# Designing an antibody Fv against a thioredoxin family protein

The target, a thioredoxin family protein from Priestia megaterium: MINITVFTQNNCRNCAPVKLYLNDITPTLENVEFKYVNLDEVLPEVKESYKAKHRLMAAPTILFFRNEHEMARTSGITAIDDFLDCLEYARNAK

The starting Fv, with heavy (HC) and light (LC) chains each numbered sequentially: VH: EVQLVESGGGLVKPGGSLKLSCAASGFDVEDHDMSWVRQTPEKRLEWVAMIKVIAGKIYYPDSVKGRFTISRDNAKNTLYLQMSSLRSEDTAMYYCARESDGTGFDYWGQGTLVTVSA VL: DIQMTQSPASQSASLGESVTITCLASQTIEEAFAWYQQKPGKSPQLLIYAADFLEDGVPSRFSGSGSGTKFSFKISSLQAEDFVSYYCQQSYDYPYTFGGGTKLEIK

Structure prediction before any mutation:
């Protein structure tokens, strides 16, 4: 099981294309679970906590977890291009 | 203790070739994005190559693309930079650097000097 | 390519004073931005990542701020060892690029 957290924000030019891509491919993916977090829809202290904990520097940021451990990430304009490679790495890395 | 040790620098004529090595200890090079960064005599820093963990993707700036090749040997825990068609503007101190989760270069070697002169 | 314009190139100050160094990006880089210190004869050392997070072991007199295109780096209560060179760097898009550097000199 790979848990995928997608961080977005308002006025984010790359967020909508990434969401559309992920919605298109999600039905074909096995053993994944998605969580979407819009950083502008949480309390300011929660947003700062996420940014500090996960070192978020750009939007969108996609984190790939296996057993609560971050295995891979991709962000920004390359998020679509790197998504499947990150997922494969997260499934197979020791 | 994380350490990076560069070697292979020296004096070379324009059009020549050199291969730099970066021996790593305290971590496995296959588990981190690894880069070469150079510092010119004018003290300008220039990123010149990266090899990523994910899919082994490789990136170069246009200034060295087609002339430099980054690679690694995971069994020897060593990063390489093969340089060819060297120019005088390639004269610099060459550093091996490790990136941690996109946060910038958290460990650097001490560098190896490359001088390209007739 | 994203150009990083760092200013000033050189700054004089006295012990115990504070200084601020600025980097401007030619386009938005959000917070994909770092500051490095370089002592003479040594390689660069990461001080601040993600615009405003201190790397482990870095004294609290160092701080960073900014987002988008304008970033600031501040040293409060200058110590003798702080009179060295500083560089900014963006990691938003390839190629990664550095500012031109700032040499801090004791007055």
């Amino acid at each position: 099981m790979i848990n995928i957290t997608v961080f977005t924000q308002n006025n984010c030019r790359n967020c909508a294309p990434v969401k559309l891509y992920l919605n298109d491919i999600t039905p074909t993916l096995e053993n994944v679970e998605f969580k979407y977090v819009n950083l502008d829809e949480v309390l300011p202290e929660v947003k700062e906590s996420y940014k500090a904990k996960h070192r978020l520097m750009a939007a969108p940021t996609i984190l790939f977890f296996r057993n609560e451990h971050e295995m891979a990430r991709t962000s920004g304009i390359t998020a679509i291009d790197d998504f499947l490679d990150c997922l494969e790495y997260a499934r197979n890395a020791k | 203790e994380v350490q990076l040790v560069e070697s292979g620098g020296g004096l070379v004529k324009p059009g020549g070739s050199l291969k730099l090595s970066c021996a790593a200890s305290g971590f496995d090079v296959e588990d981190h994005d690894m880069s070469w960064v150079r510092q010119t005599p004018e003290k300008r820093l220039e990123w010149v190559a990266m090899i990523k963990v994910i899919a082994g993707k490789i990136y170069y700036p246009d200034s060295v693309k087609g002339r430099f090749t980054i690679s690694r040997d995971n069994a020897k825990n060593t990063l390489y930079l093969q340089m060819s068609s060297l120019r005088s503007e390639d004269t610099a101190m060459y550093y091996c650097a490790r990136e941690s989760d996109g946060t910038g270069f958290d460990y650097w070697g001490q560098g190896t000097l490359v001088t390209v002169s007739a | 390519d994203i150009q990083m314009t760092q200013s000033p190139a050189s700054q004089s100050a006295s012990l115990g004073e504070s200084v601020t160094i600025t980097c401007l990006a030619s386009q938005t880089i959000e917070e994909a931005f770092a500051w490095y210190q370089q002592k003479p004869g040594k390689s660069p050392q990461l001080l601040i990542y993600a615009a405003d997070f201190l790397e482990d072991g870095v004294p609290s007199r160092f701080s960073g701020s900014g987002s988008g295109t304008k970033f600031s780096f501040k040293i409060s209560s200058l110590q003798a060892e702080d009179f060295v060179s500083y560089y900014c760097q963006q990691s938003y898009d390839y190629p990664y690029t550095f500012g031109g550097g700032t040499k801090l000199e004791i007055k």

Nothing here is measured in a lab: structures and outcomes alike are computed predictions.

## The loops facing target Arg55 and Met57

The starting design is the first template, the running best on which each variant is built and against which it is judged. One variant swaps HC Gly102 to Asp and LC Glu30 to Lys. The glycine grazes target Met57, while the glutamate packs on target Ala58 and hydrogen-bonds to the backbone of target Ala59. It is predicted to bind far worse and is dropped. No reliable pose emerges, but lysine could not replace glutamate as a hydrogen-bond acceptor, which may contribute.

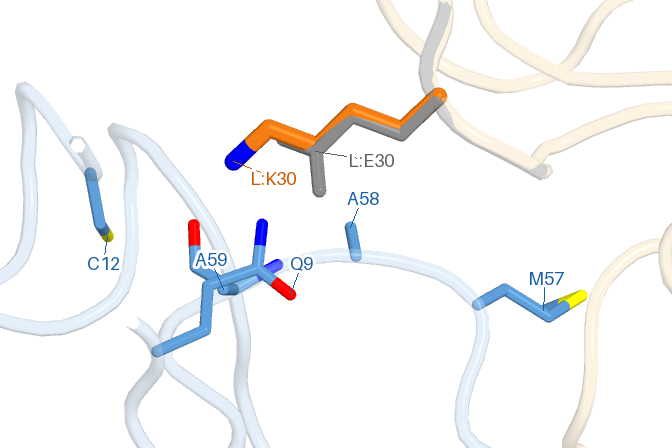
LC Glu30 to Lys, overlaid on the template's pose near target Gln9, Ala58 and Ala59, with the old side chain gray, the new one orange and the target blue. Each close-up shows one of several predicted models, with close polar atoms joined by dashes; the text goes by what most predictions agree on, which may be fewer bonds.

Next come HC Asp101 to Glu and LC Ala50 to Asp. The aspartate lies near the like charge of target Glu70, and the alanine rests on target Met57. A much weaker binder is expected, and the template stays. The model cannot place this variant with confidence; putting a charge against a nonpolar methionine is one plausible cost.

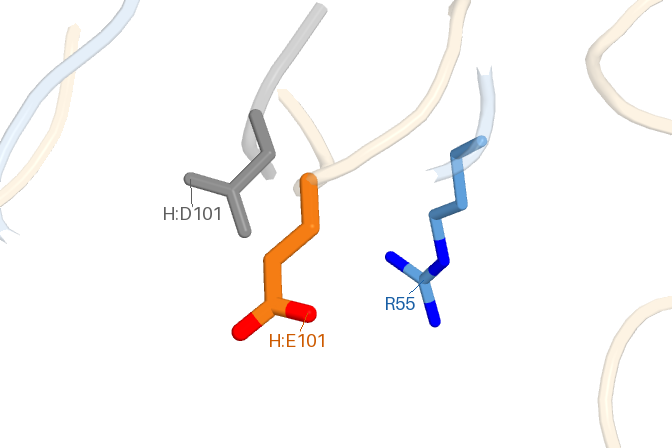
HC Asp101 to Glu, overlaid on the template's pose beside target Arg55.

LC Ala32 to Trp is paired with LC Phe53 to Trp. The old residues brush target Met57 and pack on target Ala52, respectively. This pair is predicted to bind much worse and is set aside. Its pose is uncertain, though a large indole may not fit where an alanine already reaches the target.

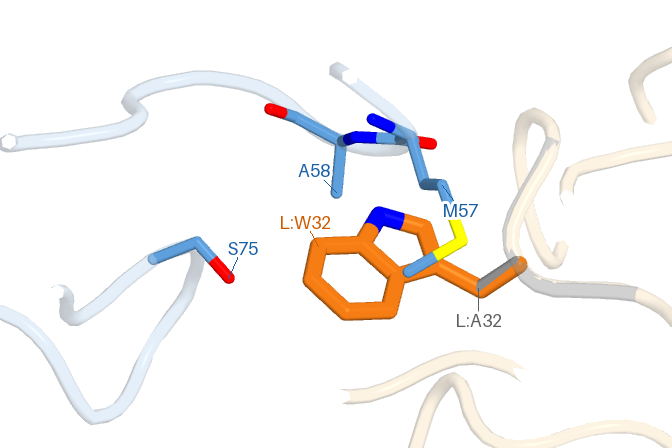
LC Ala32 to Trp, overlaid on the template's pose near target Met57, Ala58 and Ser75.

Another variant combines HC Glu99 to Leu, HC Gly102 to Ile, LC Phe53 to Lys and LC Tyr94 to Lys. HC Gly102 skims target Met57 and LC Phe53 meets target Ala52; the others have no lasting contact. It is predicted to bind better and becomes the template.

HC Ile102 now packs on target Arg55, while the other new residues make no steady contact. HC Thr103 leaves that arginine, and HC Asp101 is no longer close to target Glu70. Nonpolar packing and less charge repulsion could both help, but no swap can be credited alone.

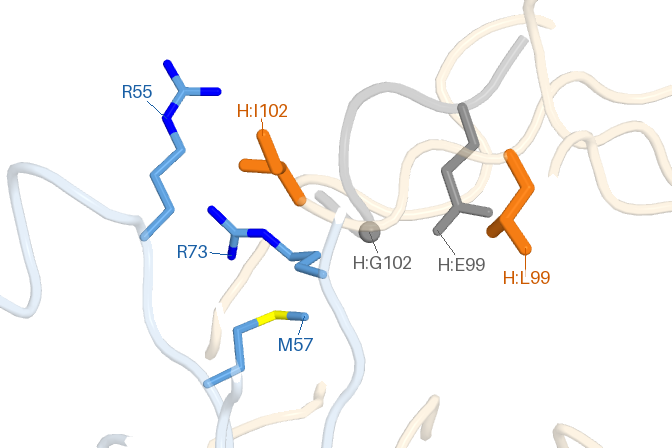
HC Gly102 to Ile and HC Glu99 to Leu, with target Arg55, Met57 and Arg73.

On this template, HC Ile102 to Trp accompanies LC Glu31 to Asp. The isoleucine lies against target Arg55. The glutamate forms a salt bridge with target Lys51, packs on target Met57 and shares a backbone-to-backbone hydrogen bond with it. Predicted binding is far worse, so neither swap is kept. There is no trustworthy pose, but since aspartate preserves the charge, the bulky tryptophan is the likelier problem.

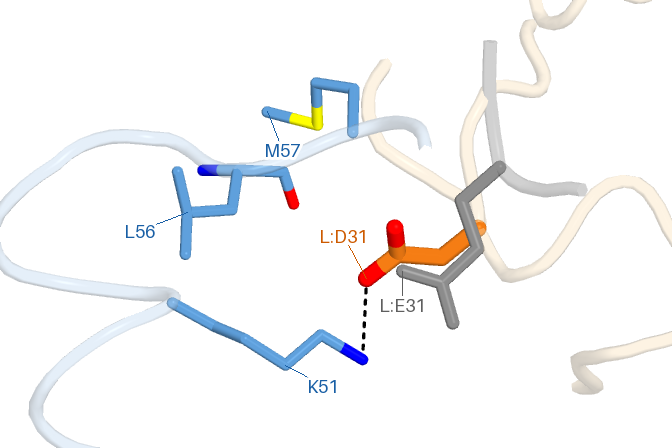
LC Glu31 to Asp, with target Lys51, Leu56 and Met57.

HC Asp101 to Lys and LC Glu31 to Trp both remove an acid. The aspartate now packs on target Arg73, and the glutamate touches target Lys51 and Met57. The variant is expected to be a far weaker binder and is discarded. With no dependable pose, we can only infer that lysine may be repelled by the arginine, or that tryptophan crowds the methionine.

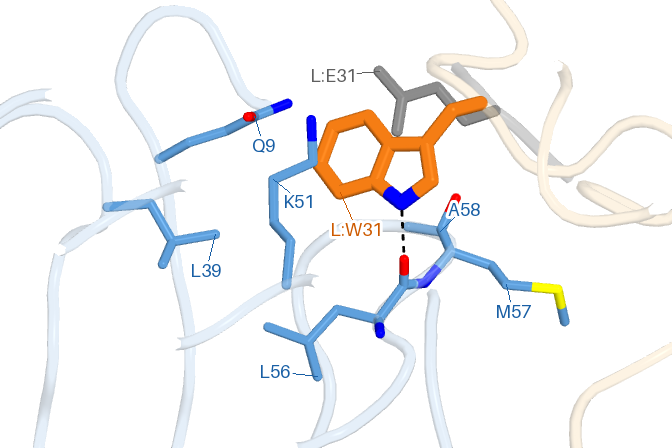
LC Glu31 to Trp, with target Lys51, Met57 and Ala58 among the surrounding residues.

## CDR-H2 on the target helix, and the light-chain loops

The next swaps are HC Lys57 to Asn, HC Tyr59 to Trp, HC Ile102 to Leu and LC Glu30 to Leu. HC Lys57 forms salt bridges with target Asp82 and Asp85 and hydrogen-bonds to the backbone of target Asp81. HC Tyr59 grazes target Asp82, and HC Ile102 packs on target Arg55. LC Glu30 hydrogen-bonds to target Gln9 as well as the target Ala59 backbone. Together they are predicted to bind far worse, and the template stands. The pose is unresolved, but losing polar partners on both chains could explain the drop.

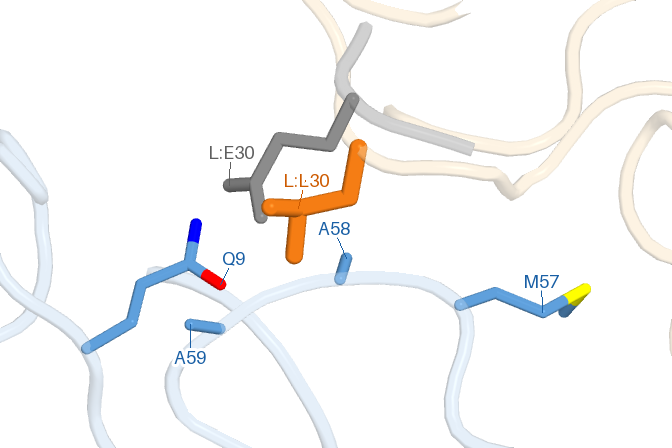
LC Glu30 to Leu, overlaid on the template's pose near target Gln9, Ala58 and Ala59.

Now take HC Ala55 to Lys with LC Glu30 to Leu, LC Glu31 to Trp and LC Ala50 to Leu. The alanines pack on target Asp85 and Met57, respectively, while the glutamates hold the target's Met57 to Ala59 stretch. A much weaker binder is expected, so these go no further. No convincing pose is found. Leucine cannot make the side-chain hydrogen bonds of LC Glu30, and the added bulk may crowd target Met57.

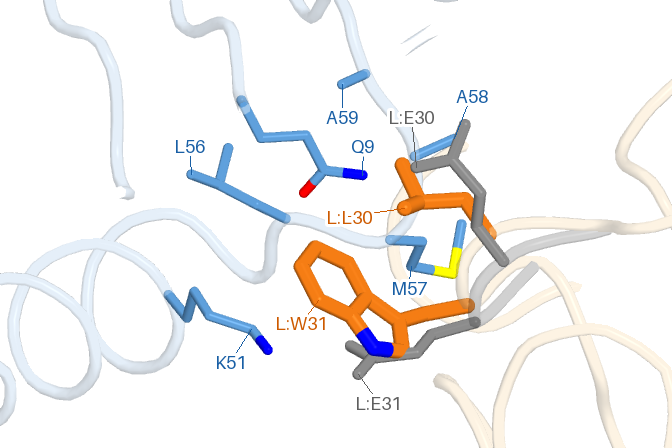
LC Glu30 to Leu and LC Glu31 to Trp, overlaid on the template's pose near target Gln9, Lys51 and Met57.

A light-chain variant swaps LC Glu30, LC Glu31 and LC Ala32 each to Asp, and LC Tyr92 to Phe. Alongside the glutamates' contacts, LC Ala32 makes a backbone hydrogen bond with target Met57. LC Tyr92 packs on target Ala58 and hydrogen-bonds to target Asn14. The variant is predicted to bind much worse and is dropped. It has no settled pose; perhaps the shorter LC Asp30 cannot reach its partners, or LC Asp32 brings charge too near the methionine.

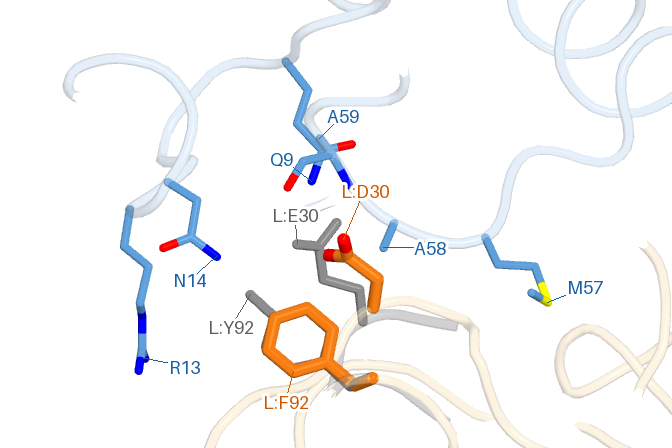
LC Glu30 to Asp and LC Tyr92 to Phe, overlaid on the template's pose near target Gln9, Asn14 and Ala58.

HC Val53 to Ile comes with LC Ala50 to Lys. The valine sits against target Tyr89, the alanine against target Met57. Binding is predicted to be far worse, leaving the template unchanged. The pose is unreliable, but the lysine is the more drastic swap, adding length and charge at a small nonpolar contact.

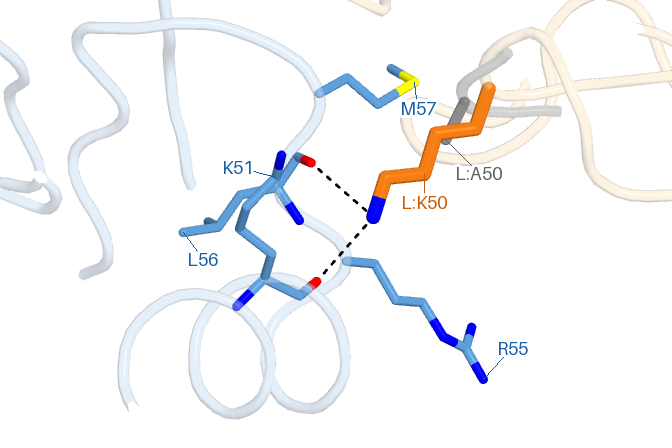
LC Ala50 to Lys, with target Lys51, Arg55 and Met57.

Consider HC Lys57 to Ile with LC Tyr92 to Pro. The lysine engages the acidic target helix, and the tyrosine touches target Asn14 and Ala58. This variant is expected to be a far weaker binder and is not kept. Although the model settles on no pose, isoleucine cannot form salt bridges, and proline may distort CDR-L3.

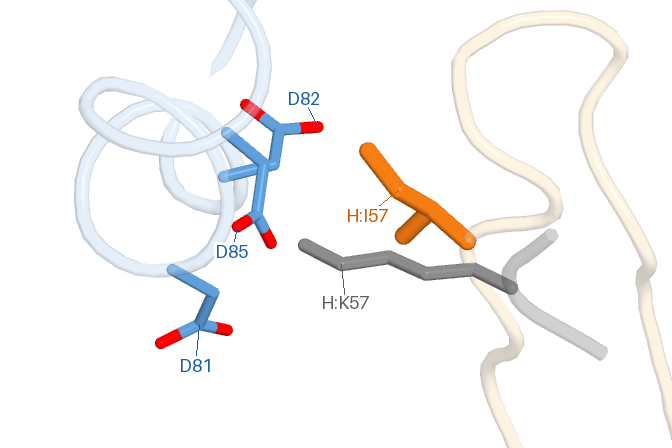
HC Lys57 to Ile, with target Asp81, Asp82 and Asp85.

## CDR-H3, CDR-L1 and the neighboring contacts

HC Gly104 to Phe is combined with LC Glu31 to Asp. The glycine has no steady target contact, while the glutamate touches target Lys51 and Met57. The pair is predicted to bind far better and becomes the template.

HC Phe104 packs on target Met57, as HC Ile102 now does too, and LC Asp31 keeps the glutamate's contacts. HC Asp101 trades its packing on target Arg73 for a salt bridge with target Arg55, though it again nears target Glu70. LC Ala32 loses its backbone bond, and LC Tyr49 leaves target Arg55. Enclosing the methionine in nonpolar side chains probably drives the gain, although the phenylalanine is not tested alone.

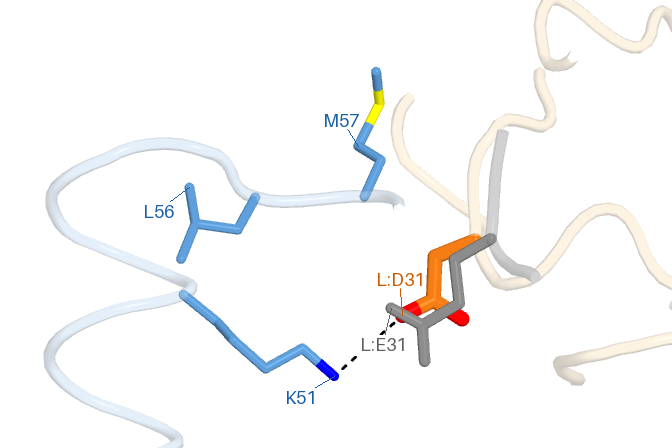
LC Glu31 to Asp, shown against target Lys51, Leu56 and Met57.

From here, a variant makes HC Val53 to Leu and LC Glu30 to Tyr. The valine packs on target Tyr89, and the glutamate contacts target Gln9, Ala58 and Ala59. It is predicted to bind much worse, and the template holds. No credible pose results; an aromatic ring may be unable to reproduce the glutamate's hydrogen bonds.

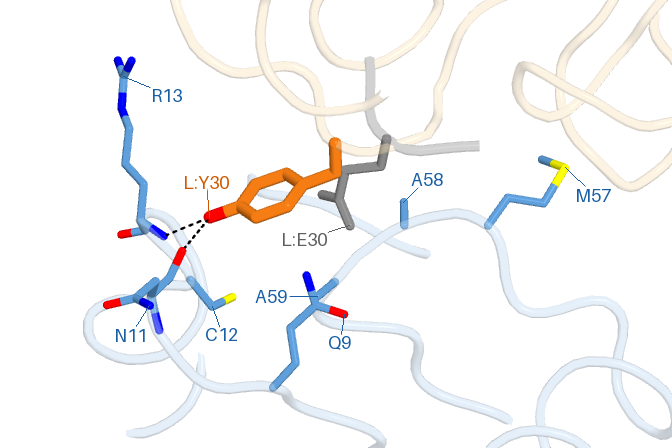
LC Glu30 to Tyr, with target Gln9, Ala58 and Ala59 among its neighbors.

Another set comprises HC Ile54 to Pro, HC Ile102 to Val, LC Asp31 to Tyr and LC Tyr92 to Phe. HC Ile54 packs on target Asp85, Cys86 and Tyr89, and HC Ile102 on target Arg55, Met57 and Arg73. LC Asp31 meets target Lys51 and Met57, and LC Tyr92 meets target Ala58. The expectation is a far weaker binder, so all are dropped. The pose is in doubt, but proline could disrupt the helix contact, and tyrosine could crowd the methionine.

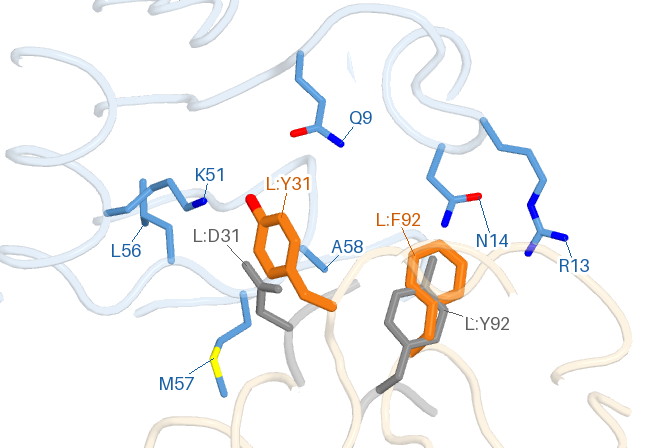
LC Asp31 to Tyr and LC Tyr92 to Phe, with target Asn14, Lys51, Met57 and Ala58.

HC Ile102 to Val is then tried with LC Tyr92 to His. The isoleucine spans target Arg55, Met57 and Arg73, and the tyrosine covers target Ala58. This variant is predicted to bind worse and is set aside. HC Val102 keeps target Arg55 and Met57 but misses target Arg73, while LC His92 only grazes target Ala58. Both smaller side chains seem to give up useful packing.

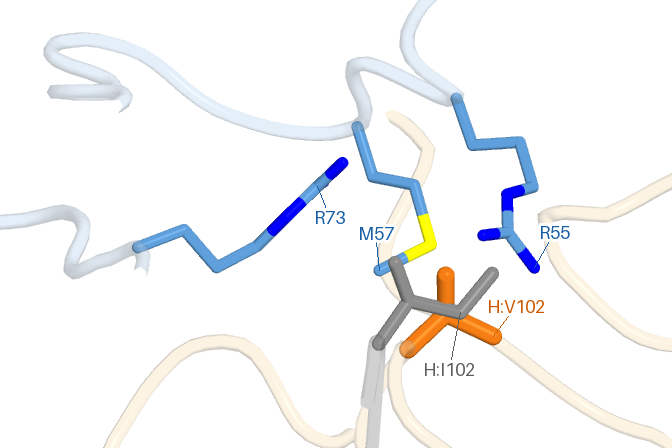
HC Ile102 to Val, with target Arg55, Met57 and Arg73.

The following variant carries HC Ala55 to Gly, HC Ile102 to Tyr, HC Phe104 to Gly and LC Asp31 to Glu. The alanine packs on target Asp85, and the other three all touch target Met57. It is expected to be a much weaker binder, and the template remains.

HC Gly55 scarcely reaches the helix. HC Tyr102 packs on both target arginines, but neither it nor HC Gly104 touches the methionine. LC Glu31 keeps the aspartate's contacts, while HC Asp101 loses its salt bridge and moves away from target Glu70. Uncovering target Met57 is a likely part of the cost.

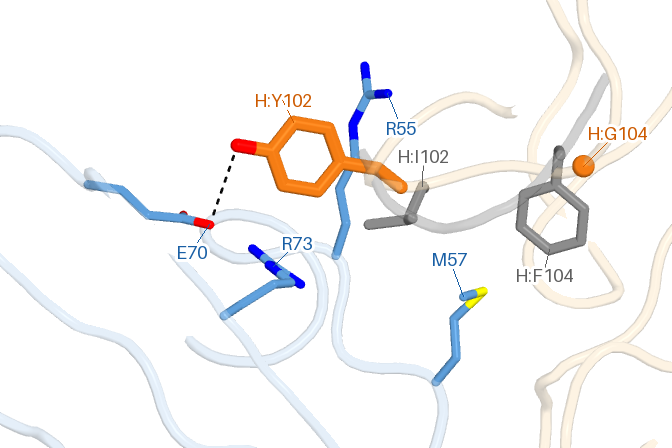
HC Ile102 to Tyr and HC Phe104 to Gly, with target Arg55, Met57, Glu70 and Arg73.

Now LC Asp31 to Leu is joined by LC Ala32 to Val. The aspartate forms a salt bridge with target Lys51 and contacts target Met57, which the alanine only brushes. A stronger binder is expected, and this becomes the template. LC Leu31 gives up the salt bridge but retains the packing and backbone bond to the methionine, and LC Val32 now packs there too. A snugger nonpolar surround appears to outweigh the lost charge pair.

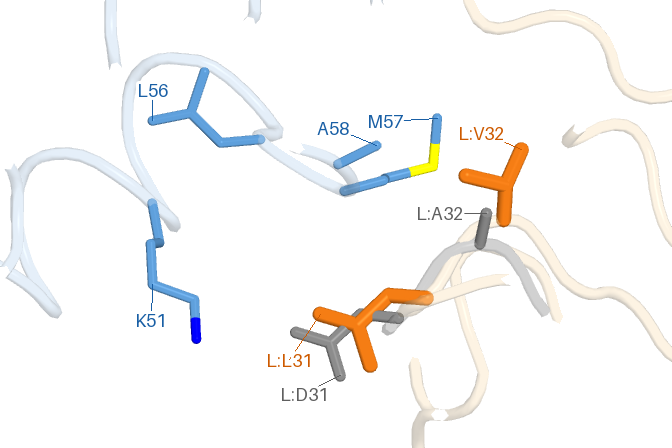
LC Asp31 to Leu and LC Ala32 to Val, with target Lys51, Leu56, Met57 and Ala58.

HC Val53 to Phe is paired with LC Tyr92 to Phe, at residues that pack on target Tyr89 and Ala58, respectively. Predicted binding is about the same, so the template is retained. Each phenylalanine keeps the old contact. This suggests that HC position 53 has room for a ring and that the LC Tyr92 hydroxyl is dispensable here.

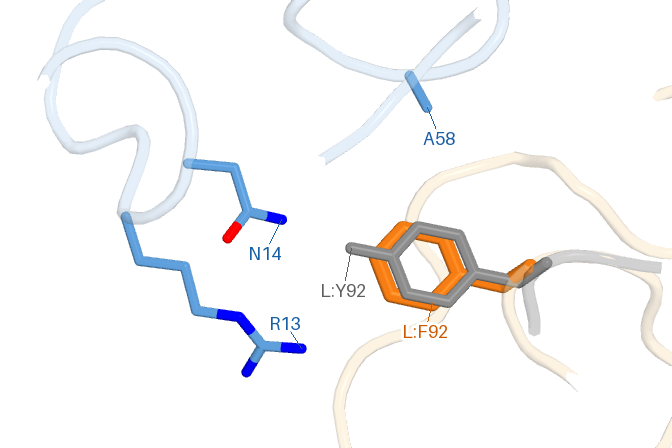
LC Tyr92 to Phe, with target Arg13, Asn14 and Ala58.

## The whole interface

The best design carries HC Leu99, Ile102 and Phe104 and LC Leu31, Val32, Lys53 and Lys94. It has a confidently modelled interface and is predicted to bind far better than the start.

Its sequence: VH: EVQLVESGGGLVKPGGSLKLSCAASGFDVEDHDMSWVRQTPEKRLEWVAMIKVIAGKIYYPDSVKGRFTISRDNAKNTLYLQMSSLRSEDTAMYYCARLSDITFFDYWGQGTLVTVSA VL: DIQMTQSPASQSASLGESVTITCLASQTIELVFAWYQQKPGKSPQLLIYAADKLEDGVPSRFSGSGSGTKFSFKISSLQAEDFVSYYCQQSYDKPYTFGGGTKLEIK

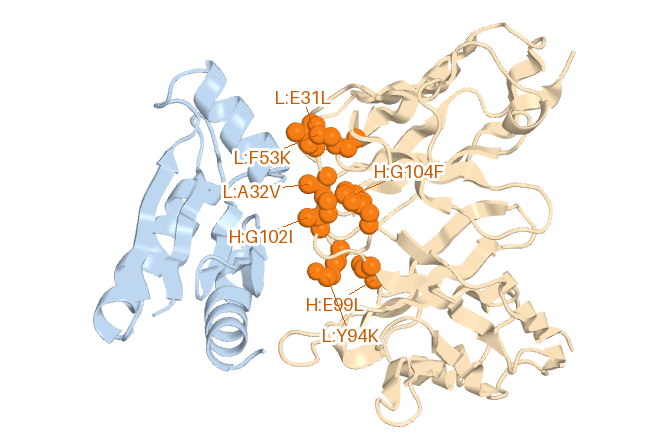
The final complex, with the target pale blue, the binder pale orange and side chains that differ from the start as orange spheres.

The predictions favor a nonpolar enclosure for target Met57, built from HC Ile102 and Phe104 with LC Leu31, Val32 and Ala50. The backbone hydrogen bond from LC position 31 persists, but its salt bridge to target Lys51 appears expendable. Isoleucine suits HC position 102, where it also reaches target Arg55 and Arg73, and HC Asp101 supplies an acid for target Arg55.

Around this center, they favor keeping LC Glu30 to hydrogen-bond with target Gln9 and the Ala59 backbone, and tyrosine or phenylalanine at LC position 92 over target Ala58. On the helix, they favor the positive HC Lys57 against target Asp82 and Asp85, with nonpolar packing from HC Val53, Ile54 and Ala55.

Variants predicted to bind worse include those that replace LC Glu30 or HC Lys57, put large aromatics at LC positions 31 or 32 or HC position 102, add charge at LC positions 32 or 50, or introduce proline into contacting loops. These swaps always come with others, so each warning is an inference.